A methionine lies exposed on a strand of the target, a DUF4288 domain-containing protein from a Hyphomicrobiaceae bacterium, with a tryptophan nearby and many acidic side chains around it. The binder is a 67-residue minibinder whose first and third helices face this surface.

Target sequence: MFSWLRRRDEQIYPKDEMGEALYRFCSNPGKLPAEVAVWYDVYFDAEADADAVAKVLEQRRIDVMRDHDEEPNEGYGPWNIDFELPVRARHIDLKMSHDQIGRLVADYRGKIATCDISKWDGDEDE

Starting binder sequence: QDELEQELLALVRKMRKLAASGDADRAEGLARVAAEFAEVMERYAESSPPRRANRLSKLFDRVRNSQ

Predicted starting complex, target first:
Amino acid sequence: MFSWLRRRDEQIYPKDEMGEALYRFCSNPGKLPAEVAVWYDVYFDAEADADAVAKVLEQRRIDVMRDHDEEPNEGYGPWNIDFELPVRARHIDLKMSHDQIGRLVADYRGKIATCDISKWDGDEDE
Amino acid sequence: QDELEQELLALVRKMRKLAASGDADRAEGLARVAAEFAEVMERYAESSPPRRANRLSKLFDRVRNSQ
């Protein structure tokens, strides 16, 4: 038995992308904040697709940063959007949000290069 | 302001490239790009909205720490 090897609670931190990201952010469930920022860095082959996704997000009052990266990393197109949105710091909400963003991006032939969790500080931004 | 913002975004793009490269001397390049970003950001923040400056700084830090 590996009694000194601490195991994480897989009900709180399932072994999927969002569970891993939440665990990396805060491995102590008692210290989880009410909300976290979920950060996305997304690339598209066509400017129109990047713009369409950005406009959907902006209609929901999400601030989207756009960039034209003429030398993107291998496998990515040159049109980039970057954004964050607040999500409750619970796996079920994170999974649902991630799935929704994933479908939106995929519908416009985008690729998510990075998705990670950080502190949400929306009150300080306003 | 637009010119400084474009320079900051170019540095973010450089950081993405270095983070993905796997070069053995990547750490030196990362430090050099980070120093240049800080220098340009100091100038940008003097005349730009704090929200935009913070957004760009967060983007850079996230890219730097993604590897």
């Amino acid at each position: 038995m590996f009694s000194w090897l601490r195991r994480r609670d897989e009900q709180i931190y399932p072994k999927d992308e969002m569970g891993e990201a939440l665990y990396r952010f805060c491995s102590n469930p008692g210290k989880l904040p009410a909300e976290v920022a979920v950060w996305y860095d997304v690339y598209f082959d066509a400017e129109a697709d990047a713009d369409a996704v950005a406009k959907v997000l902006e209609q929901r009052r999400i601030d989207v940063m756009r960039d034209h990266d003429e030398e993107p990393n291998e496998g990515y197109g040159p049109w980039n959007i970057d954004f964050e949105l607040p999500v409750r710091a619970r796996h079920i909400d994170l999974k649902m949000s991630h799935d929704q963003i994933g479908r939106l991006v995929a519908d416009y032939r985008g690729k998510i290069a990075t998705c990670d969790i950080s502190k949400w500080d929306g009150d300080e931004d306003e | 302001q637009d010119e400084l913002e474009q320079e900051l975004l170019a540095l973010v793009r450089k950081m993405r490239k270095l983070a993905a490269s796997g070069d053995a001397d990547r750490a030196e390049g990362l430090a050099r790009v980070a120093a240049e970003f800080a220098e340009v950001m100091e100038r940008y923040a003097e005349s730009s909205p704090p929200r935009r400056a913070n957004r760009l700084s967060k983007l850079f830090d996230r890219v730097r720490n993604s590897q």

All structures here are computed rather than measured, so every effect on binding is a prediction. Each variant makes its changes in the binder and is compared with the best design so far, initially the starting sequence.

## Variant 1

With arginine 16 to lysine and arginine 55 to phenylalanine, does predicted affinity rise or fall?

Result: It falls sharply. In the starting design, Arg16 forms a salt bridge with target Asp41 and a hydrogen bond with Tyr43, while Arg55 pairs with target Asp82. The variant has no reliable pose, so its contacts cannot show what goes wrong.

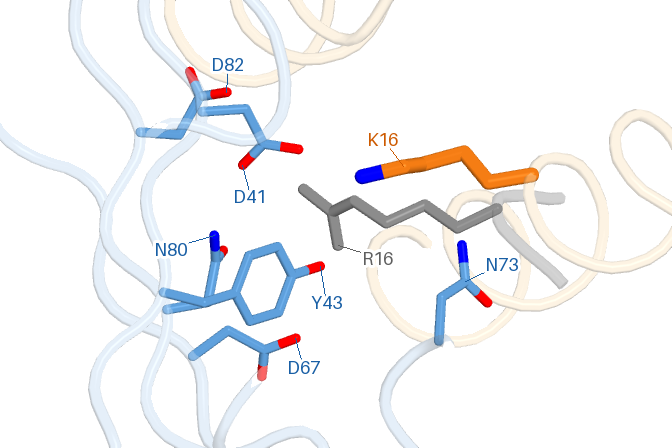
Arginine 16 to lysine, overlaid on the earlier pose near target Asp41 and Tyr43, with the old side chain gray, the new one orange and target residues blue. Here and below, any dashes link polar atoms that lie close in one sampled model; a bond that most other predictions lack is treated as absent in the text.

## Variant 2

True or false: arginine 13 to asparagine, arginine 51 to valine, arginine 55 to alanine and arginine 62 to valine weaken predicted binding.

Result: True, greatly. Arg13, Arg55 and Arg62 form salt bridges with target Asp67, Asp82 and Glu84, respectively. Removing so much positive charge opposite an acidic surface may explain why no convincing complex emerges.

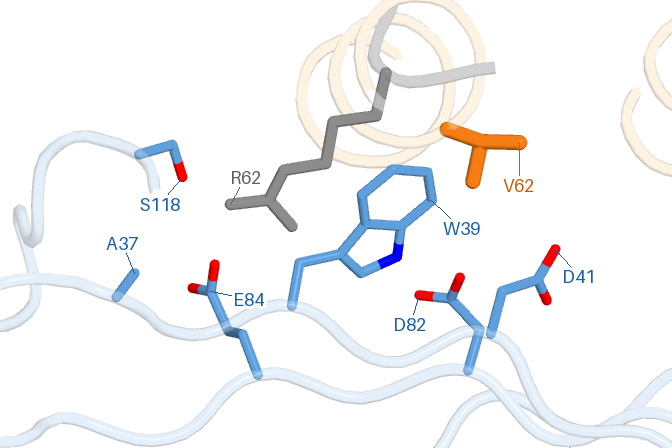
Arginine 62 to valine, overlaid on the earlier pose near target Trp39, Glu84 and Ser118.

## Variant 3

Evaluate arginine 13 to leucine, arginine 16 to glutamate, lysine 17 to arginine and leucine 59 to phenylalanine: better, worse or equivalent?

Result: A far worse predicted binder, with no dependable pose. Leu13 cannot keep the salt bridge to target Asp67, and Glu16 would bring negative charge toward target Asp41, probably repelling it.

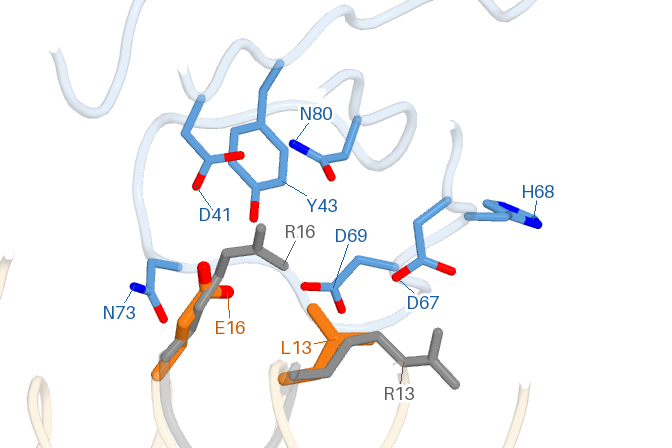
Arginine 16 to glutamate and arginine 13 to leucine, overlaid on the earlier pose near target Asp41 and Asp67.

## Variant 4

Is the binder worse after alanine 20 to glutamate, arginine 51 to methionine and leucine 59 to arginine?

Result: Yes, it is predicted to bind far worse, and its placement is uncertain. Ala20 and Arg51 only graze the target, whereas Leu59 rests against target Asp82. Arginine may fit poorly there despite its complementary charge, though the other changes also make the binder more negative.

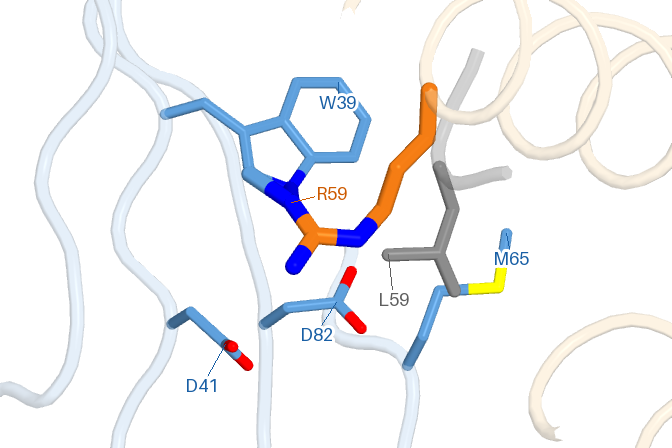
Leucine 59 to arginine, near target Trp39, Met65 and Asp82.

## Variant 5

Are arginine 16 to lysine and lysine 58 to arginine predicted to strengthen binding?

Result: Yes, binding appears stronger, and both changes carry forward. Lys16 keeps the bonds to target Asp41 and Tyr43 and adds a hydrogen bond to Asn80, so its compact charged tip may suit this polar cluster. Arg58 retains the salt bridge to target Glu84 but loses the one to Asp121. Evidently Lys16 alone does not account for variant 1.

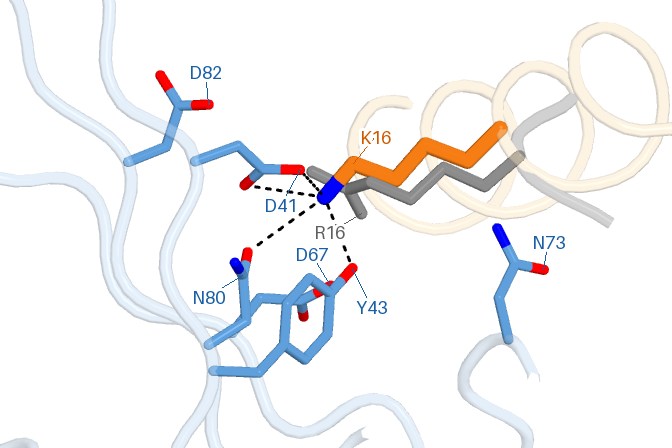
Arginine 16 to lysine, near target Asp41, Tyr43 and Asn80.

## Variant 6

Would you expect arginine 55 to phenylalanine and aspartate 61 to glutamate to help the binder engage?

Result: No, they should hinder it. Phe55 lies against target Asp63, Val64 and Met65, but gives up arginine's salt bridge and backbone hydrogen bond to Asp82. Binder Lys16 picks up Asp82 while losing Tyr43, and position 61 has no lasting contact either way. In this setting, the new packing may not repay the lost bonds.

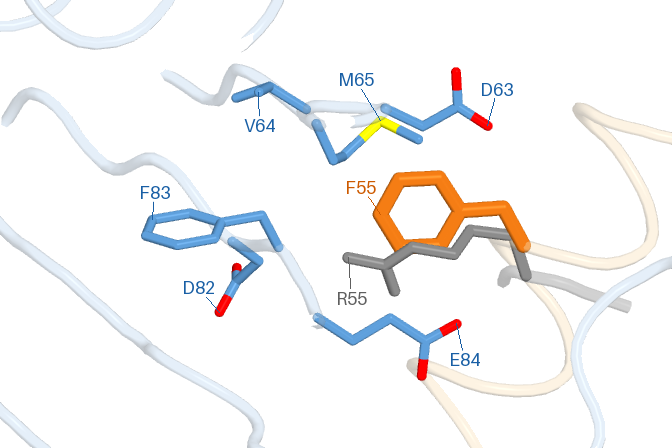
Arginine 55 to phenylalanine, near target Asp63, Val64, Met65 and Asp82.

## Variant 7

Does the binder gain or lose affinity with lysine 17 to leucine and arginine 52 to serine?

Result: It loses much of its predicted affinity and has no trustworthy pose. Lys17 hydrogen-bonds to the backbone of target Glu71, and Arg52 pairs with target Asp63. Leucine's side chain cannot hydrogen-bond and serine has no charge, so both helices may lose a hold.

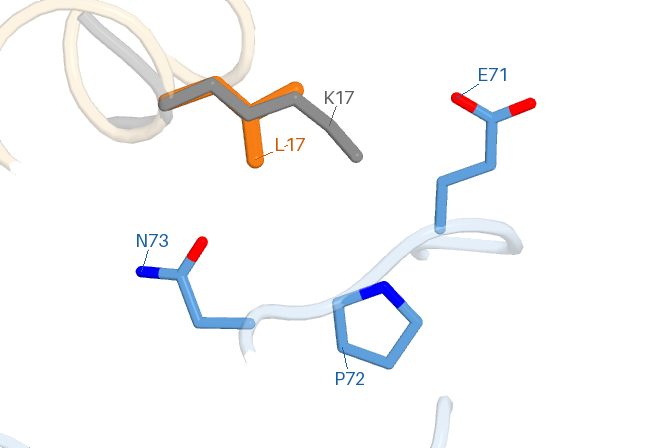
Lysine 17 to leucine, overlaid on the earlier pose near target Glu71, Pro72 and Asn73.

## Variant 8

True or false: arginine 51 to lysine and arginine 52 to glutamate loosen predicted binding.

Result: False; modeled binding is roughly equal, and neither change is kept. Position 52 loses its salt bridge to target Asp63, and position 51 stays out of steady contact. Binder Arg55 switches from target Asp82 to Asp63 while Lys16 takes up Asp82, which may compensate.

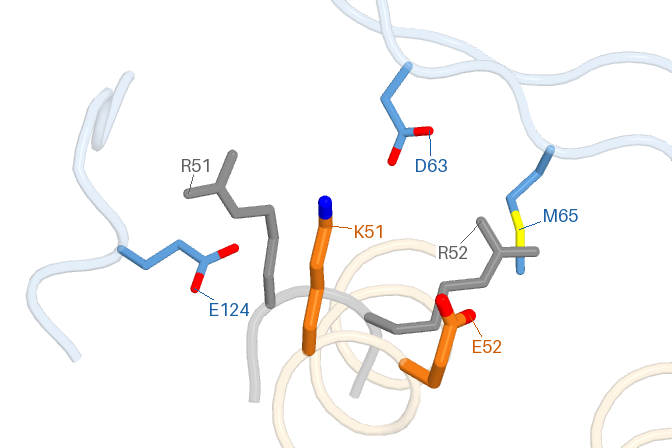
Arginine 52 to glutamate and arginine 51 to lysine, near target Asp63, Met65 and Glu124.

## Variant 9

Do lysine 16 to tyrosine and alanine 20 to threonine give a better, worse or equivalent binder?

Result: A much worse one, by prediction, without a credible pose. Ala20 merely brushes target Asn73, but Lys16 bonds to target Asp41, Tyr43 and Asn80. A bulky, uncharged ring in that cluster is the likelier problem.

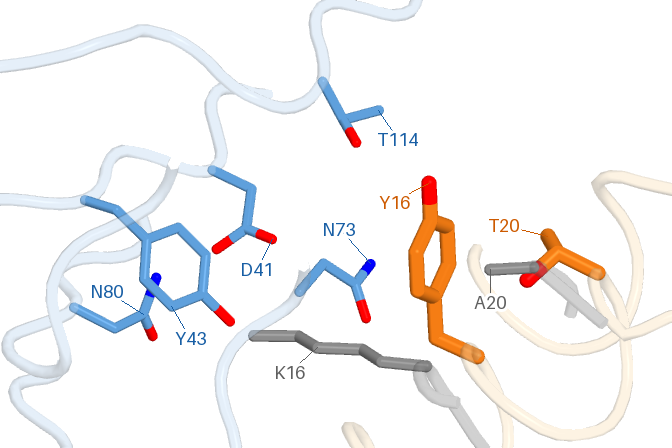
Lysine 16 to tyrosine and alanine 20 to threonine, near target Asp41, Tyr43, Asn73 and Asn80.

## Variant 10

Is binding worse after arginine 13 to asparagine, arginine 51 to glutamate, arginine 55 to glutamine and arginine 58 to glutamate?

Result: Yes, far worse in the prediction, which finds no firm placement. The arginines that pair with target Asp67, Asp82 and Glu84 are all gone, and the new glutamates probably repel the acidic site.

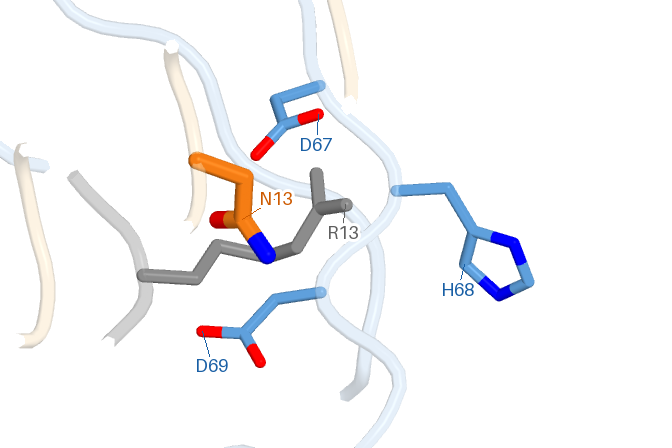
Arginine 13 to asparagine, near target Asp67, His68 and Asp69.

## Variant 11

Do leucine 9 to lysine, leucine 59 to isoleucine, asparagine 65 to arginine and serine 66 to leucine strengthen predicted binding?

Result: Yes, it appears stronger, and all four are kept. Where Leu9 only skims the target, Lys9 lies along target Met65 and Asp67 and hydrogen-bonds to the Arg66 backbone. Binder Leu66 keeps serine's contact with target Trp39 and also reaches Thr114. Ile59 preserves packing on target Met65 and Asp82, and binder Arg65 hardly makes contact. Broader coverage at positions 9 and 66 plausibly helps, though no change is tested alone.

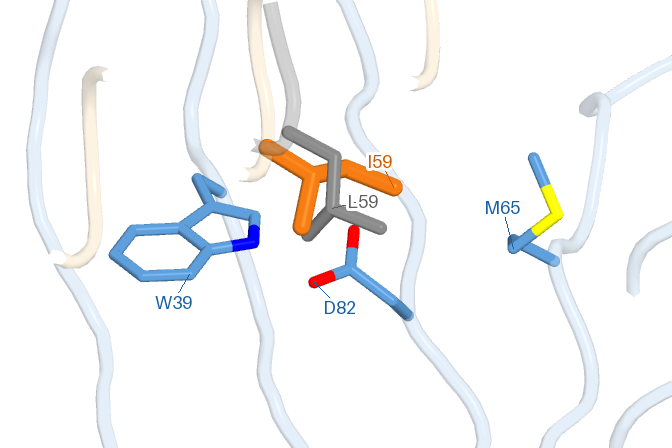
Leucine 59 to isoleucine, near target Trp39, Met65 and Asp82.

## Variant 12

Should lysine 17 to glutamate, arginine 58 to tyrosine, valine 63 to isoleucine and leucine 66 to isoleucine help engagement?

Result: No, they should hinder it severely, leaving no reliable pose. Glu17 cannot donate lysine's hydrogen bonds to the backbone of target Glu71 and Pro72, and Tyr58 cannot form a salt bridge with target Glu84. The isoleucines may also disturb packing on target Trp39.

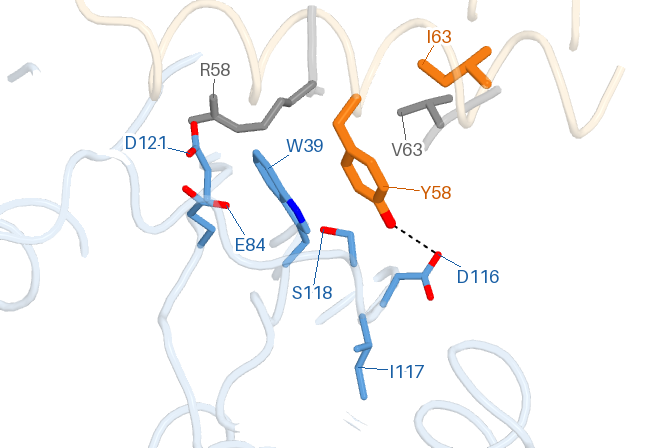
Arginine 58 to tyrosine and valine 63 to isoleucine, near target Trp39 and Glu84.

## Variant 13

Is affinity gained or lost with valine 12 to isoleucine, lysine 17 to histidine and arginine 55 to phenylalanine?

Result: Predicted affinity is gained, and all three carry forward. Ile12 reaches target Met65, which valine does not steadily touch. His17 keeps the hydrogen bond to the target's Glu71 backbone and adds one to Asp69. Phe55 spreads across target Asp63, Val64, Met65, Phe83 and Glu84, while binder Lys16 takes over the salt bridge to Asp82.

Phe55 also appears in variants 1 and 6, both predicted to lose ground. Its value therefore seems to depend on context, perhaps on having Ile12 and Ile59 pack around target Met65 with it.

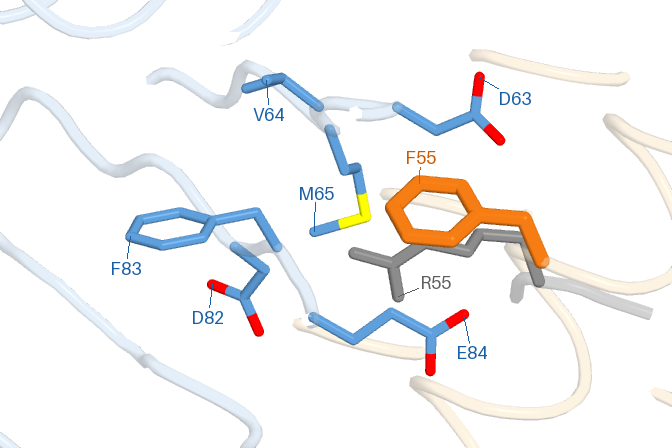
Arginine 55 to phenylalanine, near target Asp63, Val64, Met65, Phe83 and Glu84.

## Variant 14

True or false: lysine 16 to asparagine and arginine 51 to leucine reduce predicted affinity.

Result: True, by a wide margin. Short, neutral Asn16 only grazes target Tyr43 and Asn73, losing lysine's bonds to Asp41, Asp82 and Asn80. Leu51 trades a salt bridge with target Asp63 for packing on Glu124. The binder shifts, and its Asn54 and Arg58 release target Asp125, suggesting that the lost charges help hold it in place.

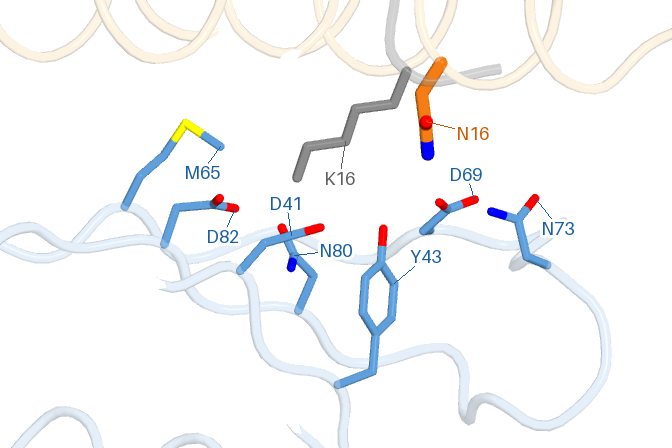
Lysine 16 to asparagine, near target Asp41, Tyr43, Asn73 and Asp82.

## Variant 15

Evaluate alanine 38 to aspartate and arginine 52 to glutamine: better, worse or equivalent?

Result: Equivalent in predicted binding, and neither is kept. Position 38, on the second helix, has no steady target contact before or after. Gln52 drops arginine's hydrogen bond to the backbone of target Val64. As in variant 8, that arginine seems dispensable.

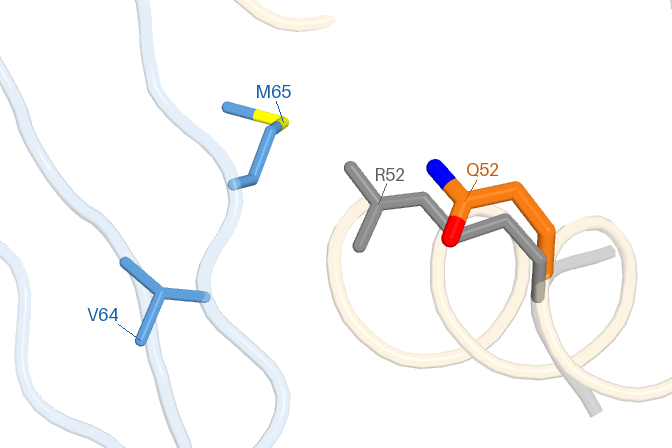
Arginine 52 to glutamine, near target Val64 and Met65.

## Variant 16

Is the binder worse after lysine 16 to arginine, arginine 52 to asparagine and valine 63 to serine?

Result: Yes, it is expected to bind far worse, and no convincing pose forms. The starting design accommodates Arg16, and position 52 tolerates other changes, so suspicion falls on small, polar Ser63 replacing valine against target Trp39. Arginine might also fit less well where Lys16 now bridges target Asp41 and Asp82.

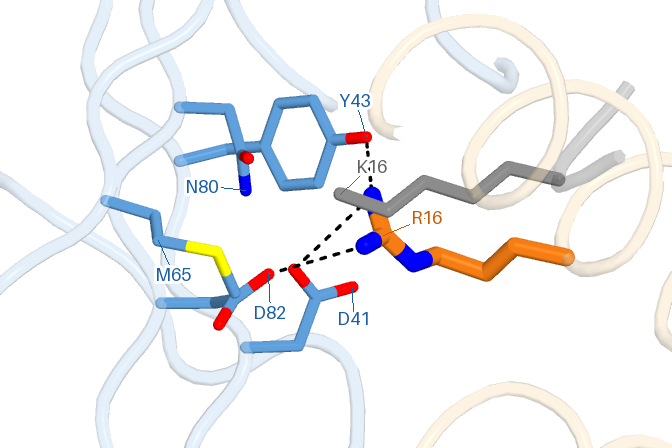
Lysine 16 to arginine, near target Asp41, Asn80 and Asp82.

## Variant 17

Are lysine 9 to alanine, phenylalanine 55 to alanine and leucine 56 to aspartate predicted to tighten binding?

Result: No, it appears far weaker, with no settled pose. All three original side chains touch target Met65. Shrinking two and making the third acidic probably dismantles the nonpolar cover around that methionine.

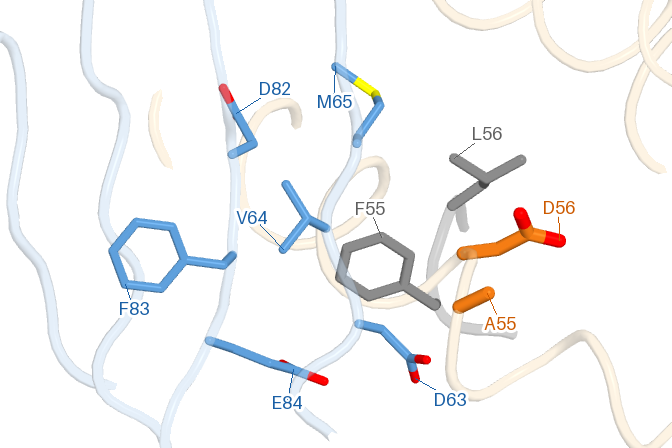
Phenylalanine 55 to alanine and leucine 56 to aspartate, overlaid on the earlier pose near target Val64 and Met65.

## Variant 18

Would you expect arginine 13 to asparagine, lysine 16 to histidine, phenylalanine 55 to lysine and arginine 58 to lysine to aid engagement?

Result: No, they should hinder it greatly, and the placement is unreliable. Asn13 and mostly neutral His16 are poor substitutes in the salt bridges to target Asp67, Asp41 and Asp82. Lys55 adds charge but removes the ring's broad packing, while Lys58 at least remains positive near target Glu84.

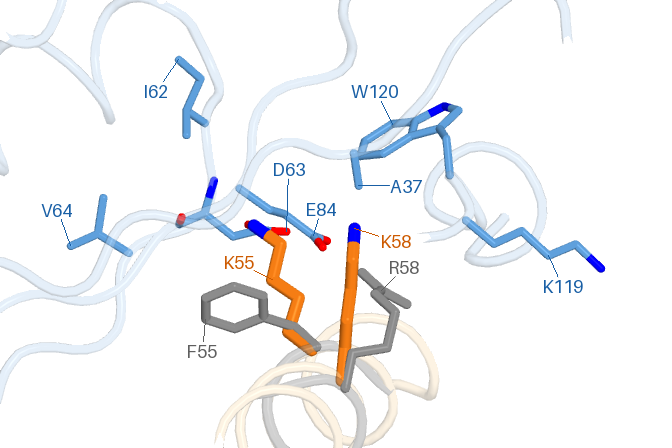
Phenylalanine 55 to lysine and arginine 58 to lysine, overlaid on the earlier pose near target Asp63, Val64 and Glu84.

## Variant 19

Does affinity rise or fall with lysine 9 to leucine, asparagine 54 to serine and arginine 58 to tyrosine?

Result: Predicted affinity falls steeply, with no dependable pose. Lys9 bonds to the backbone of target Arg66, Asn54 to target Asp125, and Arg58 to both Glu84 and Asp125. Since earlier designs accommodate Leu9, losing the hold on those two acids seems the likelier cause.

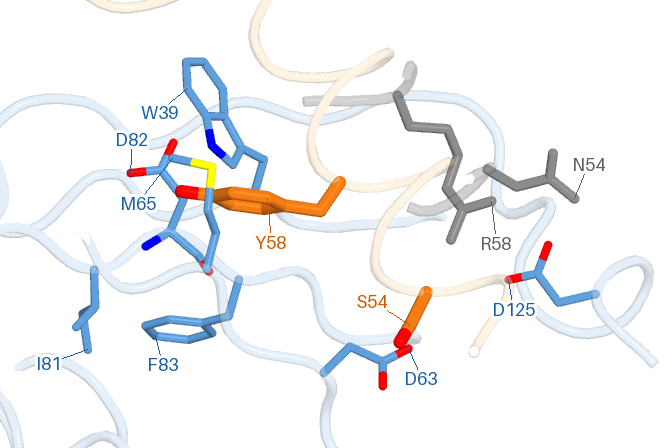
Arginine 58 to tyrosine and asparagine 54 to serine, overlaid on the earlier pose near target Asp63, Phe83 and Asp125.

## What this target wants

The best design overall is variant 13, which includes the changes from variants 5 and 11. It is predicted to bind far better than the start, with a confidently modeled interface.

Final binder sequence: QDELEQELKALIRKMKHLAASGDADRAEGLARVAAEFAEVMERYAESSPPRRANFLSRIFDRVRRLQ

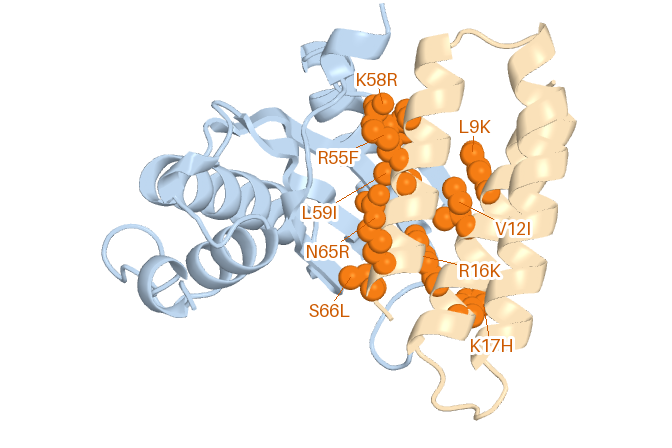
The whole final complex, with the target pale blue, the binder pale orange and side chains that differ from the start as orange spheres.

The predictions favor nonpolar packing surrounded by positive charge, although every variant combines changes, so individual roles remain inferences. Binder Ile12, Phe55, Leu56 and Ile59 enclose target Met65, with phenylalanine favored only in this later setting. Binder Val63 and Leu66 supply aliphatic packing on target Trp39.

The target's acids call for long, positive side chains on the binder: Lys16 for Asp41 and Asp82, Arg13 for Asp67, Arg58 for Glu84 and Asp125, and Arg62 for Glu84. Binder Lys9, His17 and Asn54 add hydrogen bonds at the edges, while positions 38 and 52 appear tolerant.

The predictions argue against neutral or acidic replacements at binder positions 13, 16, 58 and 62, against a side chain at 17 that cannot donate a hydrogen bond, and against shrinking the nonpolar side chains around target Met65 and Trp39 or making them polar.